The site on this DUF5666 domain-containing protein from Actinomycetes posed a problem of mixed chemistry. It consisted of strands and adjoining loops rich in leucine and valine, interspersed with polar and positively charged side chains. A binder had to cover the nonpolar surface without leaving buried polar groups short of partners.

The target sequence was: MLVLPVDGSHMLLVLAQPVPQFKDKANGVAATDRVSGAPLVEVPVALTLEGGQPQVLRVSVPQPAVPKDLAVGQTVRASGLTFVSGEKNGRTWQIFRASALTAVRPG

The starting binder was a nanobody (VHH): QLQLVESGGGLVQAGGSMRLSCAASGSSKSAVDGWHRQAPGKQRELVAAIFSKNPVADDSVKGRFTISRDNTKNTVYLQMNSLKVEDTAVYYCARIPFGFFGGPAYWGQGTQVTVSS

Co-folded model of the target and the binder:
């Protein structure tokens, strides 16, 4: 399993409201943060780097660590951002994790 | 001012196809266009988004739904194939205008899609 710290200094554009993350979606088993026990949510965000194509990331974050009243189109930064990649049954899986999302002051 | 008008919704049998359109009025540049849906008793969720020419789709609809954009008509499409009853929802288009720190999304009024078995 590969775990990489990711530069969290880039602004991320919120594409949708957070949705519950599931450990087992078919059976409705919710994912929880190992340390706090808080429910995890996935927040779809866009990352745009200079000269690159925009990328959509699904960022897993404890629900209490998402800004109140998060809005689509709002810009955030991720704290403690990590990329986690592994393999199961010959297929690669990948996730982004953050300890928090913080709103960037609007322009 | 930017206005978004959806059309193309309605009743369709499971396994069928439907195309939604979202006509944008105005000259605003778009950072991201998207389609979202809200089923009764559920929160609104992202279905697909498009960045210039780069479409992405939610896993639940990947391979069945395709988002596209026609810049000459300033119109965003959602082609929905192999429809399932669980695709029943109000579908909303959204545009996030191009801007330095982003900006609030503009939303259409929604169009009902009903998939019967």
């Amino acid at each position: 399993m590969l775990v990489l710290p990711v530069d969290g200094s880039h602004m991320l554009l919120v594409l949708a409201q957070p949705v519950p993350q599931f450990k087992d979606k078919a059976n409705g088993v919710a994912a929880t943060d190992r340390v706090s026990g808080a429910p995890l949510v996935e927040v779809p965000v866009a990352l745009t780097l200079e000269g690159g194509q925009p990328q959509v990331l699904r960022v897993s974050v404890p629900q209490p660590a998402v800004p109140k009243d998060l809005a689509v189109g709002q810009t955030v930064r991720a704290s403690g951002l990590t990329f986690v990649s592994g393999e199961k049954n010959g297929r690669t899986w990948q996730i982004f994790r953050a300890s928090a999302l913080t709103a960037v002051r609007p322009g | 001012q930017l206005q978004l008008v959806e059309s193309g919704g309605g009743l369709v049998q499971a396994g069928g196809s439907m195309r939604l359109s979202c006509a944008a009025s105005g000259s605003s540049k778009s950072a991201v266009d998207g389609w979202h849906r809200q089923a009764p008793g559920k929160q609104r969720e992202l279905v697909a988004a498009i960045f210039s020419k780069n479409p992405v789709a939610d896993d639940s609809v990947k391979g069945r739904f395709t988002i596209s954009r026609d810049n000459t008509k300033n119109t965003v499409y959602l082609q929905m194939n192999s429809l399932k009853v669980e695709d029943t929802a109000v579908y909303y288009c959204a545009r996030i205008p191009f801007g330095f720190f982003g900006g609030p999304a503009y939303w259409g009024q929604g169009t009902q899609v009903t998939v019967s078995s």

All structures and changes in binding described here came from calculations on predicted complexes, and none was measured. Residues were numbered sequentially along each chain, without an antibody numbering scheme.

In the starting model, Phe51 in the binder's CDR2 lay against target Leu15, Ala46, Pro54 and Val56, and binder Asp58 formed a salt bridge with target Arg58. CDR3 covered target Leu13 and Val72 and made hydrogen bonds through its backbone to target Val72, Gly73 and Thr75. Each mutant was made from, and compared with, the current lead, meaning the best design up to that point.

Phe100 to Tyr, in the binder's CDR3, was predicted to weaken binding. The phenylalanine had only grazed target Met11, and the mutant could not be placed reliably on the target. So light a contact did not explain the cost of an added hydroxyl.

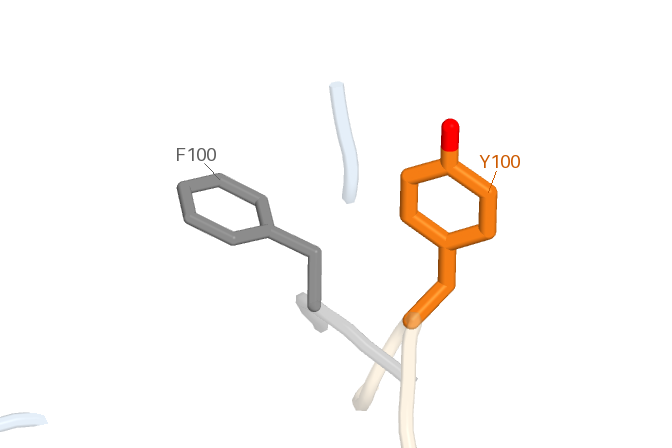
Binder Phe100 to Tyr, with the old side chain gray and the new one orange; target residues, blue in the close-ups, were too distant to be drawn here. The close-ups each come from a single predicted structure, whose polar contacts are dashed; a bond that most other predictions lack is treated as absent in the text.

Ile96 to Met was strongly disfavored by the calculation. This CDR3 isoleucine had rested on target Leu13, Val72 and Gly73, whereas the methionine mutant had no dependable binding geometry. Both residues are nonpolar, so the site probably suited the compact, branched shape better than a longer, flexible chain.

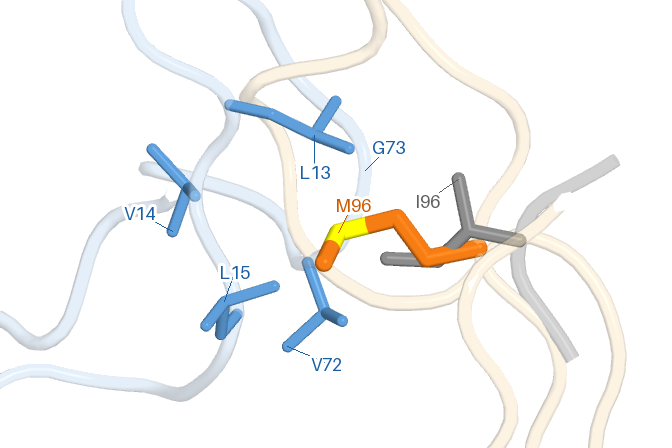
Binder Ile96 to Met, overlaid on the earlier pose beside target Leu13, Leu15, Val72 and Gly73.

Combining Phe51 to Met with Ile96 to Tyr had a large negative predicted effect. The original residues had supplied nonpolar packing in CDR2 and CDR3, around target Pro54 and Leu13 respectively, and without them the pose was uncertain. Losing a ring at one position or crowding one into the other could have been responsible.

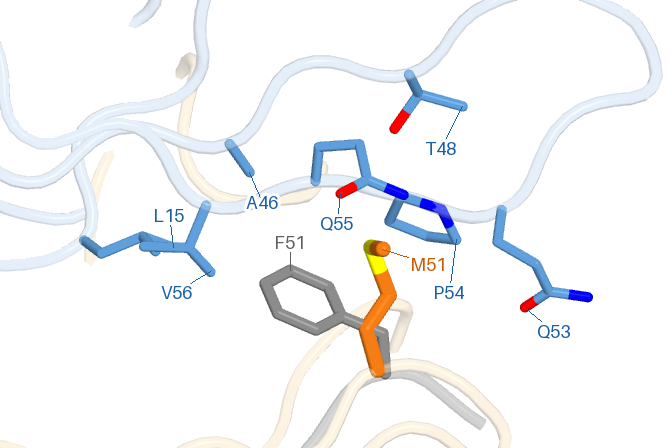
Binder Phe51 to Met, overlaid on the earlier pose near target Leu15, Ala46, Pro54 and Val56.

With Gly102 to Asp, the modelled interface deteriorated sharply. The CDR3 glycine had sat just within reach of target Leu13, Gly73 and Thr75, and no trustworthy arrangement emerged for aspartate. A carboxylate there may have lacked room and access to water, or the loop may have needed glycine's backbone freedom.

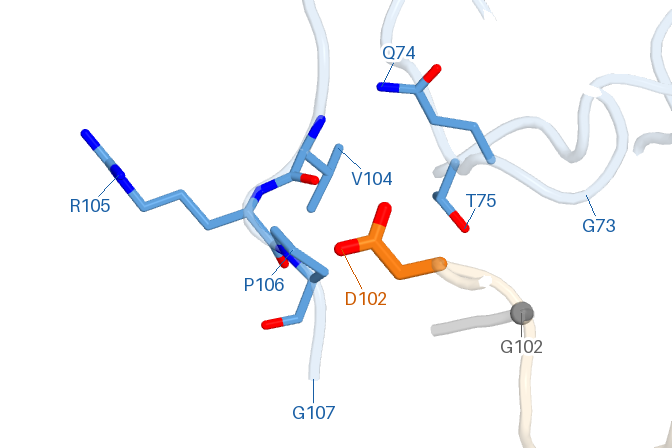
Binder Gly102 to Asp, superposed on the earlier pose with target Gly73, Gln74, Thr75 and Arg105.

The predicted effect of Phe101 to Thr was negative. In CDR3, the ring had leaned on target Met11 and Gly107 while its backbone hydrogen-bonded to target Thr75. The mutant's contacts were unresolved, but a small polar side chain would plausibly have covered less of that surface.

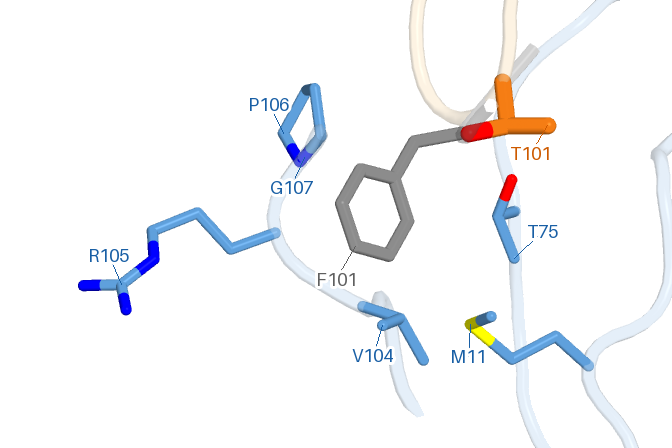
Binder Phe101 to Thr, with target Met11, Thr75, Arg105 and Gly107.

Phe101 to Tyr was also disfavored by the calculation. The ring was retained, yet the model was too uncertain to show whether it still reached target Met11 and Gly107. Both replacements introduced a hydroxyl, which suggested a preference for a wholly nonpolar side chain here.

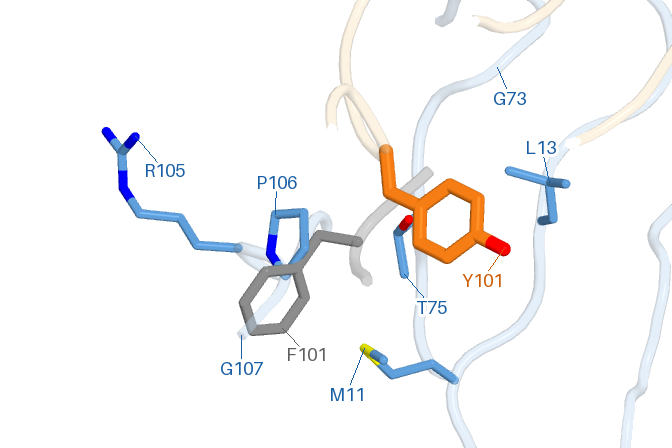
Binder Phe101 to Tyr, with target Met11, Leu13, Thr75 and Gly107.

Ala105 to Ser was predicted to weaken binding greatly. The CDR3 alanine had both touched target Val72 and shared a backbone hydrogen bond with it, while the serine mutant lacked a reliable pose. A hydroxyl beside that valine might have shed water without gaining a partner.

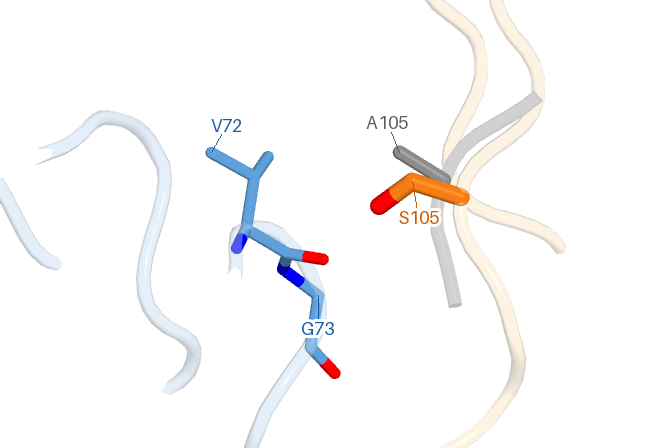
Binder Ala105 to Ser, overlaid on the earlier pose next to target Val72 and Gly73.

For Phe51 to Tyr, the predicted effect was strongly negative. Target Leu15, Ala46, Pro54 and Val56 had surrounded the phenylalanine with hydrocarbon, and the tyrosine could not be positioned with confidence. None of those side chains could hydrogen-bond, so the extra hydroxyl was probably too polar or too bulky. The starting design remained the current lead.

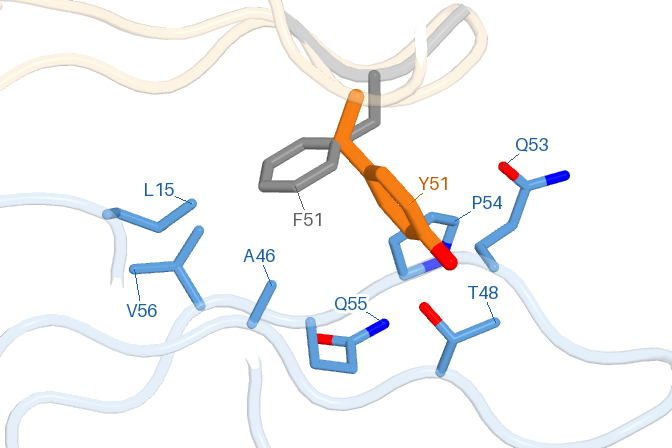
Binder Phe51 to Tyr, superposed on the earlier pose among target Leu15, Ala46, Pro54 and Val56.

Asn54 to Ser and Val56 to Leu, made together in the binder's CDR2, were predicted to strengthen binding. The asparagine had only brushed target Gln53 and Pro54, whereas serine lay against target Gln55 and hydrogen-bonded to the backbone of target Val56. The binder's valine had contacted target Val56 alone, and the longer leucine also reached target Leu57 and Arg58.

Neighboring contacts shifted too. Binder Ser52 met target Pro54, the backbone of binder Ala57 hydrogen-bonded to target Arg58, and the salt bridge to that arginine passed from binder Asp58 to Asp59. Binder Ile96 lost its packing against target Gly73, as did binder Ala105 against target Val72. A closer fit along the target strand seemed to outweigh these losses, although neither edit could be credited alone. This mutant became the current lead.

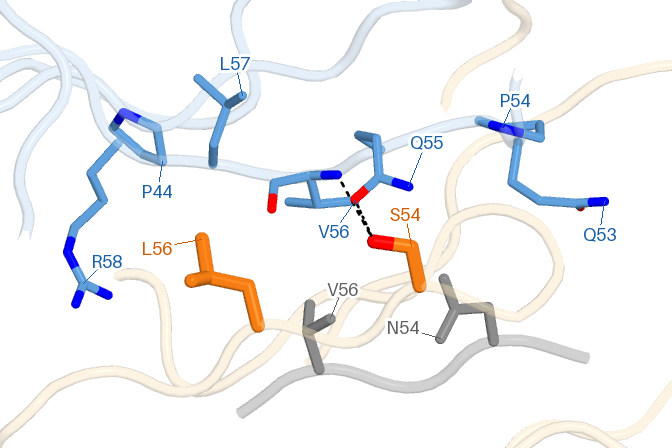
Binder Asn54 to Ser and Val56 to Leu, alongside the target stretch from Gln53 to Arg58.

Ser54 to Leu with Phe98 to Met made the modelled interface deteriorate severely. Leucine touched target Pro54, Gln55 and Val56 but could not make serine's hydrogen bond. In CDR3, Phe98 had covered target Leu13, Ala46 and Leu47, and methionine found no lasting contact. Binder Leu56 also slipped away from target Leu57 and Arg58, and binder Ile96 from target Leu15, while some packing was gained around target Val72 and Gly73. The missing hydrogen bond and the missing ring were both plausible causes.

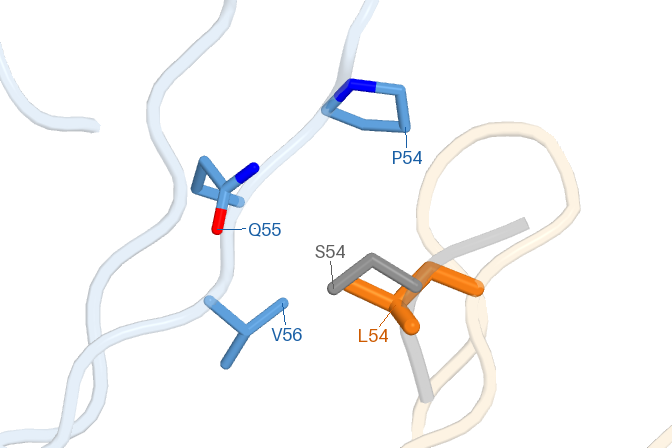
Binder Ser54 to Leu, with target Pro54, Gln55 and Val56.

The calculation heavily disfavored binder Leu56 to Asp. Leucine had stretched across target Val56, Leu57 and Arg58, and the aspartate mutant gave no credible placement. Any attraction to the arginine was apparently too little to repay the loss of nonpolar packing and the burial of a charge.

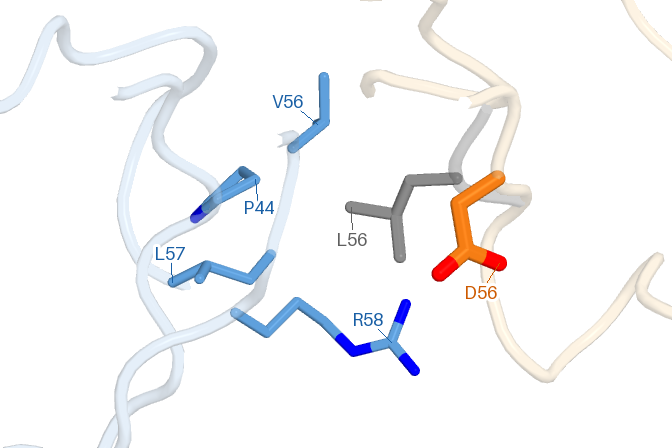
Binder Leu56 to Asp, overlaid on the earlier pose with target Pro44, Val56, Leu57 and Arg58.

Ala49 to Leu was predicted to weaken binding by a wide margin. At the start of CDR2, the alanine had made only glancing contact with target Leu15 and Val56, and enlarging it left the complex poorly defined. There was probably no room for leucine, either against the target or within the nanobody.

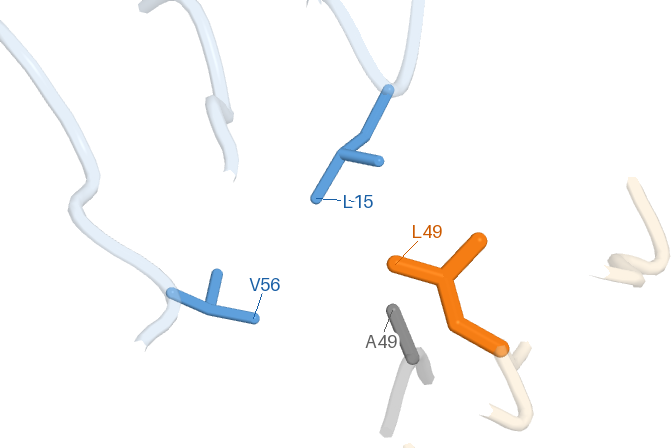
Binder Ala49 to Leu, with target Leu15 and Val56.

Ala57 to Tyr had a positive predicted effect and was carried into the current lead. Before and after, this CDR2 residue hydrogen-bonded to target Arg58 through its backbone. The ring added no target contact, so the contacts left the gain unexplained.

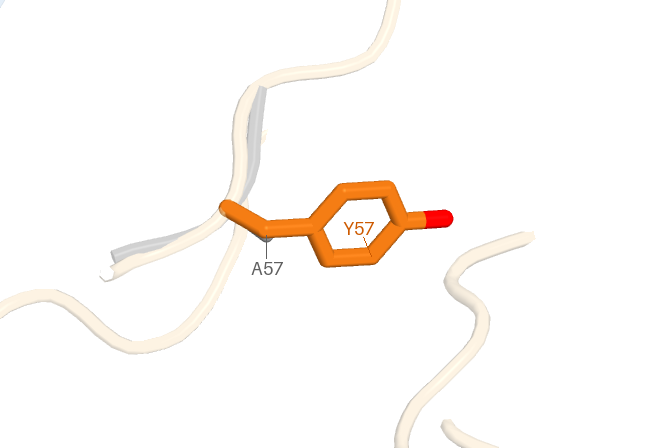
Binder Ala57 to Tyr, with no target residue near enough to be drawn.

Phe51 to Trp together with Ile96 to Val was strongly disfavored by the calculation. In the current lead, Phe51 had rested on target Ala46 and Pro54. Tryptophan kept Pro54, exchanged Ala46 for target Val56 and hydrogen-bonded to target Thr48. The shorter valine retained target Leu13 and Leu15 but no longer reached Val72, and binder Phe98 lost target Leu47. The new hydrogen bond seemingly did not offset the disturbed packing, though the two edits could not be separated.

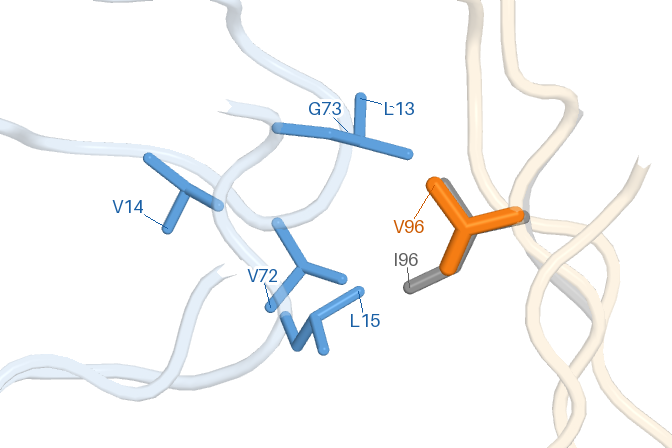
Binder Ile96 to Val, with target Leu13, Leu15, Val72 and Gly73.

Ser52 to Asp left predicted binding essentially unchanged and was not kept. Either side chain at this CDR2 position lay against target Pro54, suggesting a spot exposed enough to tolerate a charge without benefiting from it.

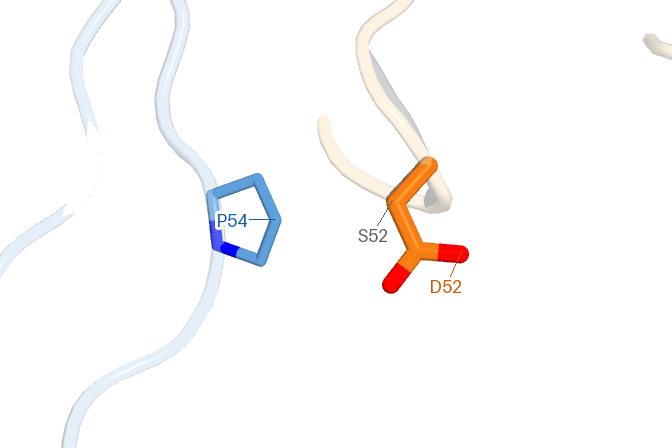
Binder Ser52 to Asp, beside target Pro54.

The modelled interface improved with Pro55 to Thr, which joined the current lead. The CDR2 proline had made no consistent contact, and threonine only skimmed target Val56, but binder Phe51 now packed against that valine again. Releasing proline's backbone constraint may have let the loop settle more closely.

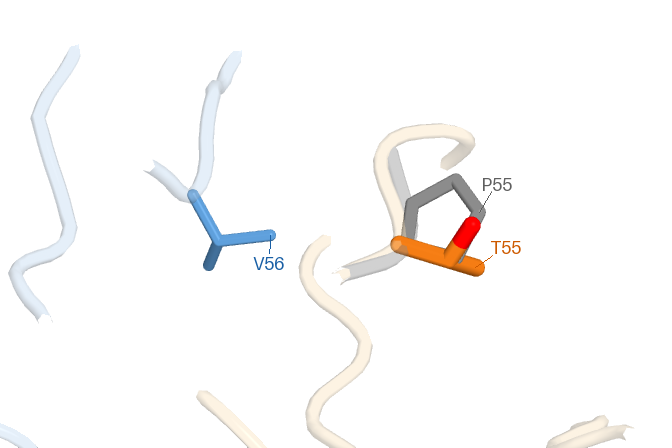
Binder Pro55 to Thr, beside target Val56.

The best design overall carried Asn54 to Ser, Pro55 to Thr, Val56 to Leu and Ala57 to Tyr, all in CDR2. It was strongly favored over the start by the calculation, and its interface was predicted with confidence.

Its sequence was: QLQLVESGGGLVQAGGSMRLSCAASGSSKSAVDGWHRQAPGKQRELVAAIFSKSTLYDDSVKGRFTISRDNTKNTVYLQMNSLKVEDTAVYYCARIPFGFFGGPAYWGQGTQVTVSS

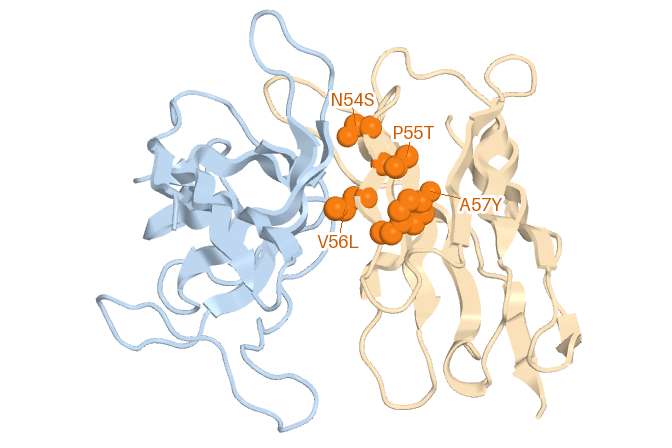
The whole final complex, with the target pale blue, the binder pale orange and the side chains that differed from the start as orange spheres.

Overall, the predictions favored a binder with closely fitted nonpolar side chains: Phe51 on target Ala46, Pro54 and Val56; Ile96 on target Leu13, Leu15 and Val72; and Phe98 on target Leu13 and Ala46 to Thr48. Along the target strand from Gln55 to Arg58, they favored the combination of a small hydrogen-bonding residue at binder position 54 and leucine at 56, with threonine preferred to proline at 55 and tyrosine to alanine at 57. In CDR3 they favored keeping Phe100, Ala105 and Phe101, which ended against target Arg105, while the backbones of Gly102 and Gly103 bonded to target Thr75 and Gly73 respectively. The changes to avoid, by the same predictions, were hydroxyls at binder positions 51, 100, 101 and 105, negative charge at 56 or 102, extra bulk at 49, and a flexible chain in place of Ile96.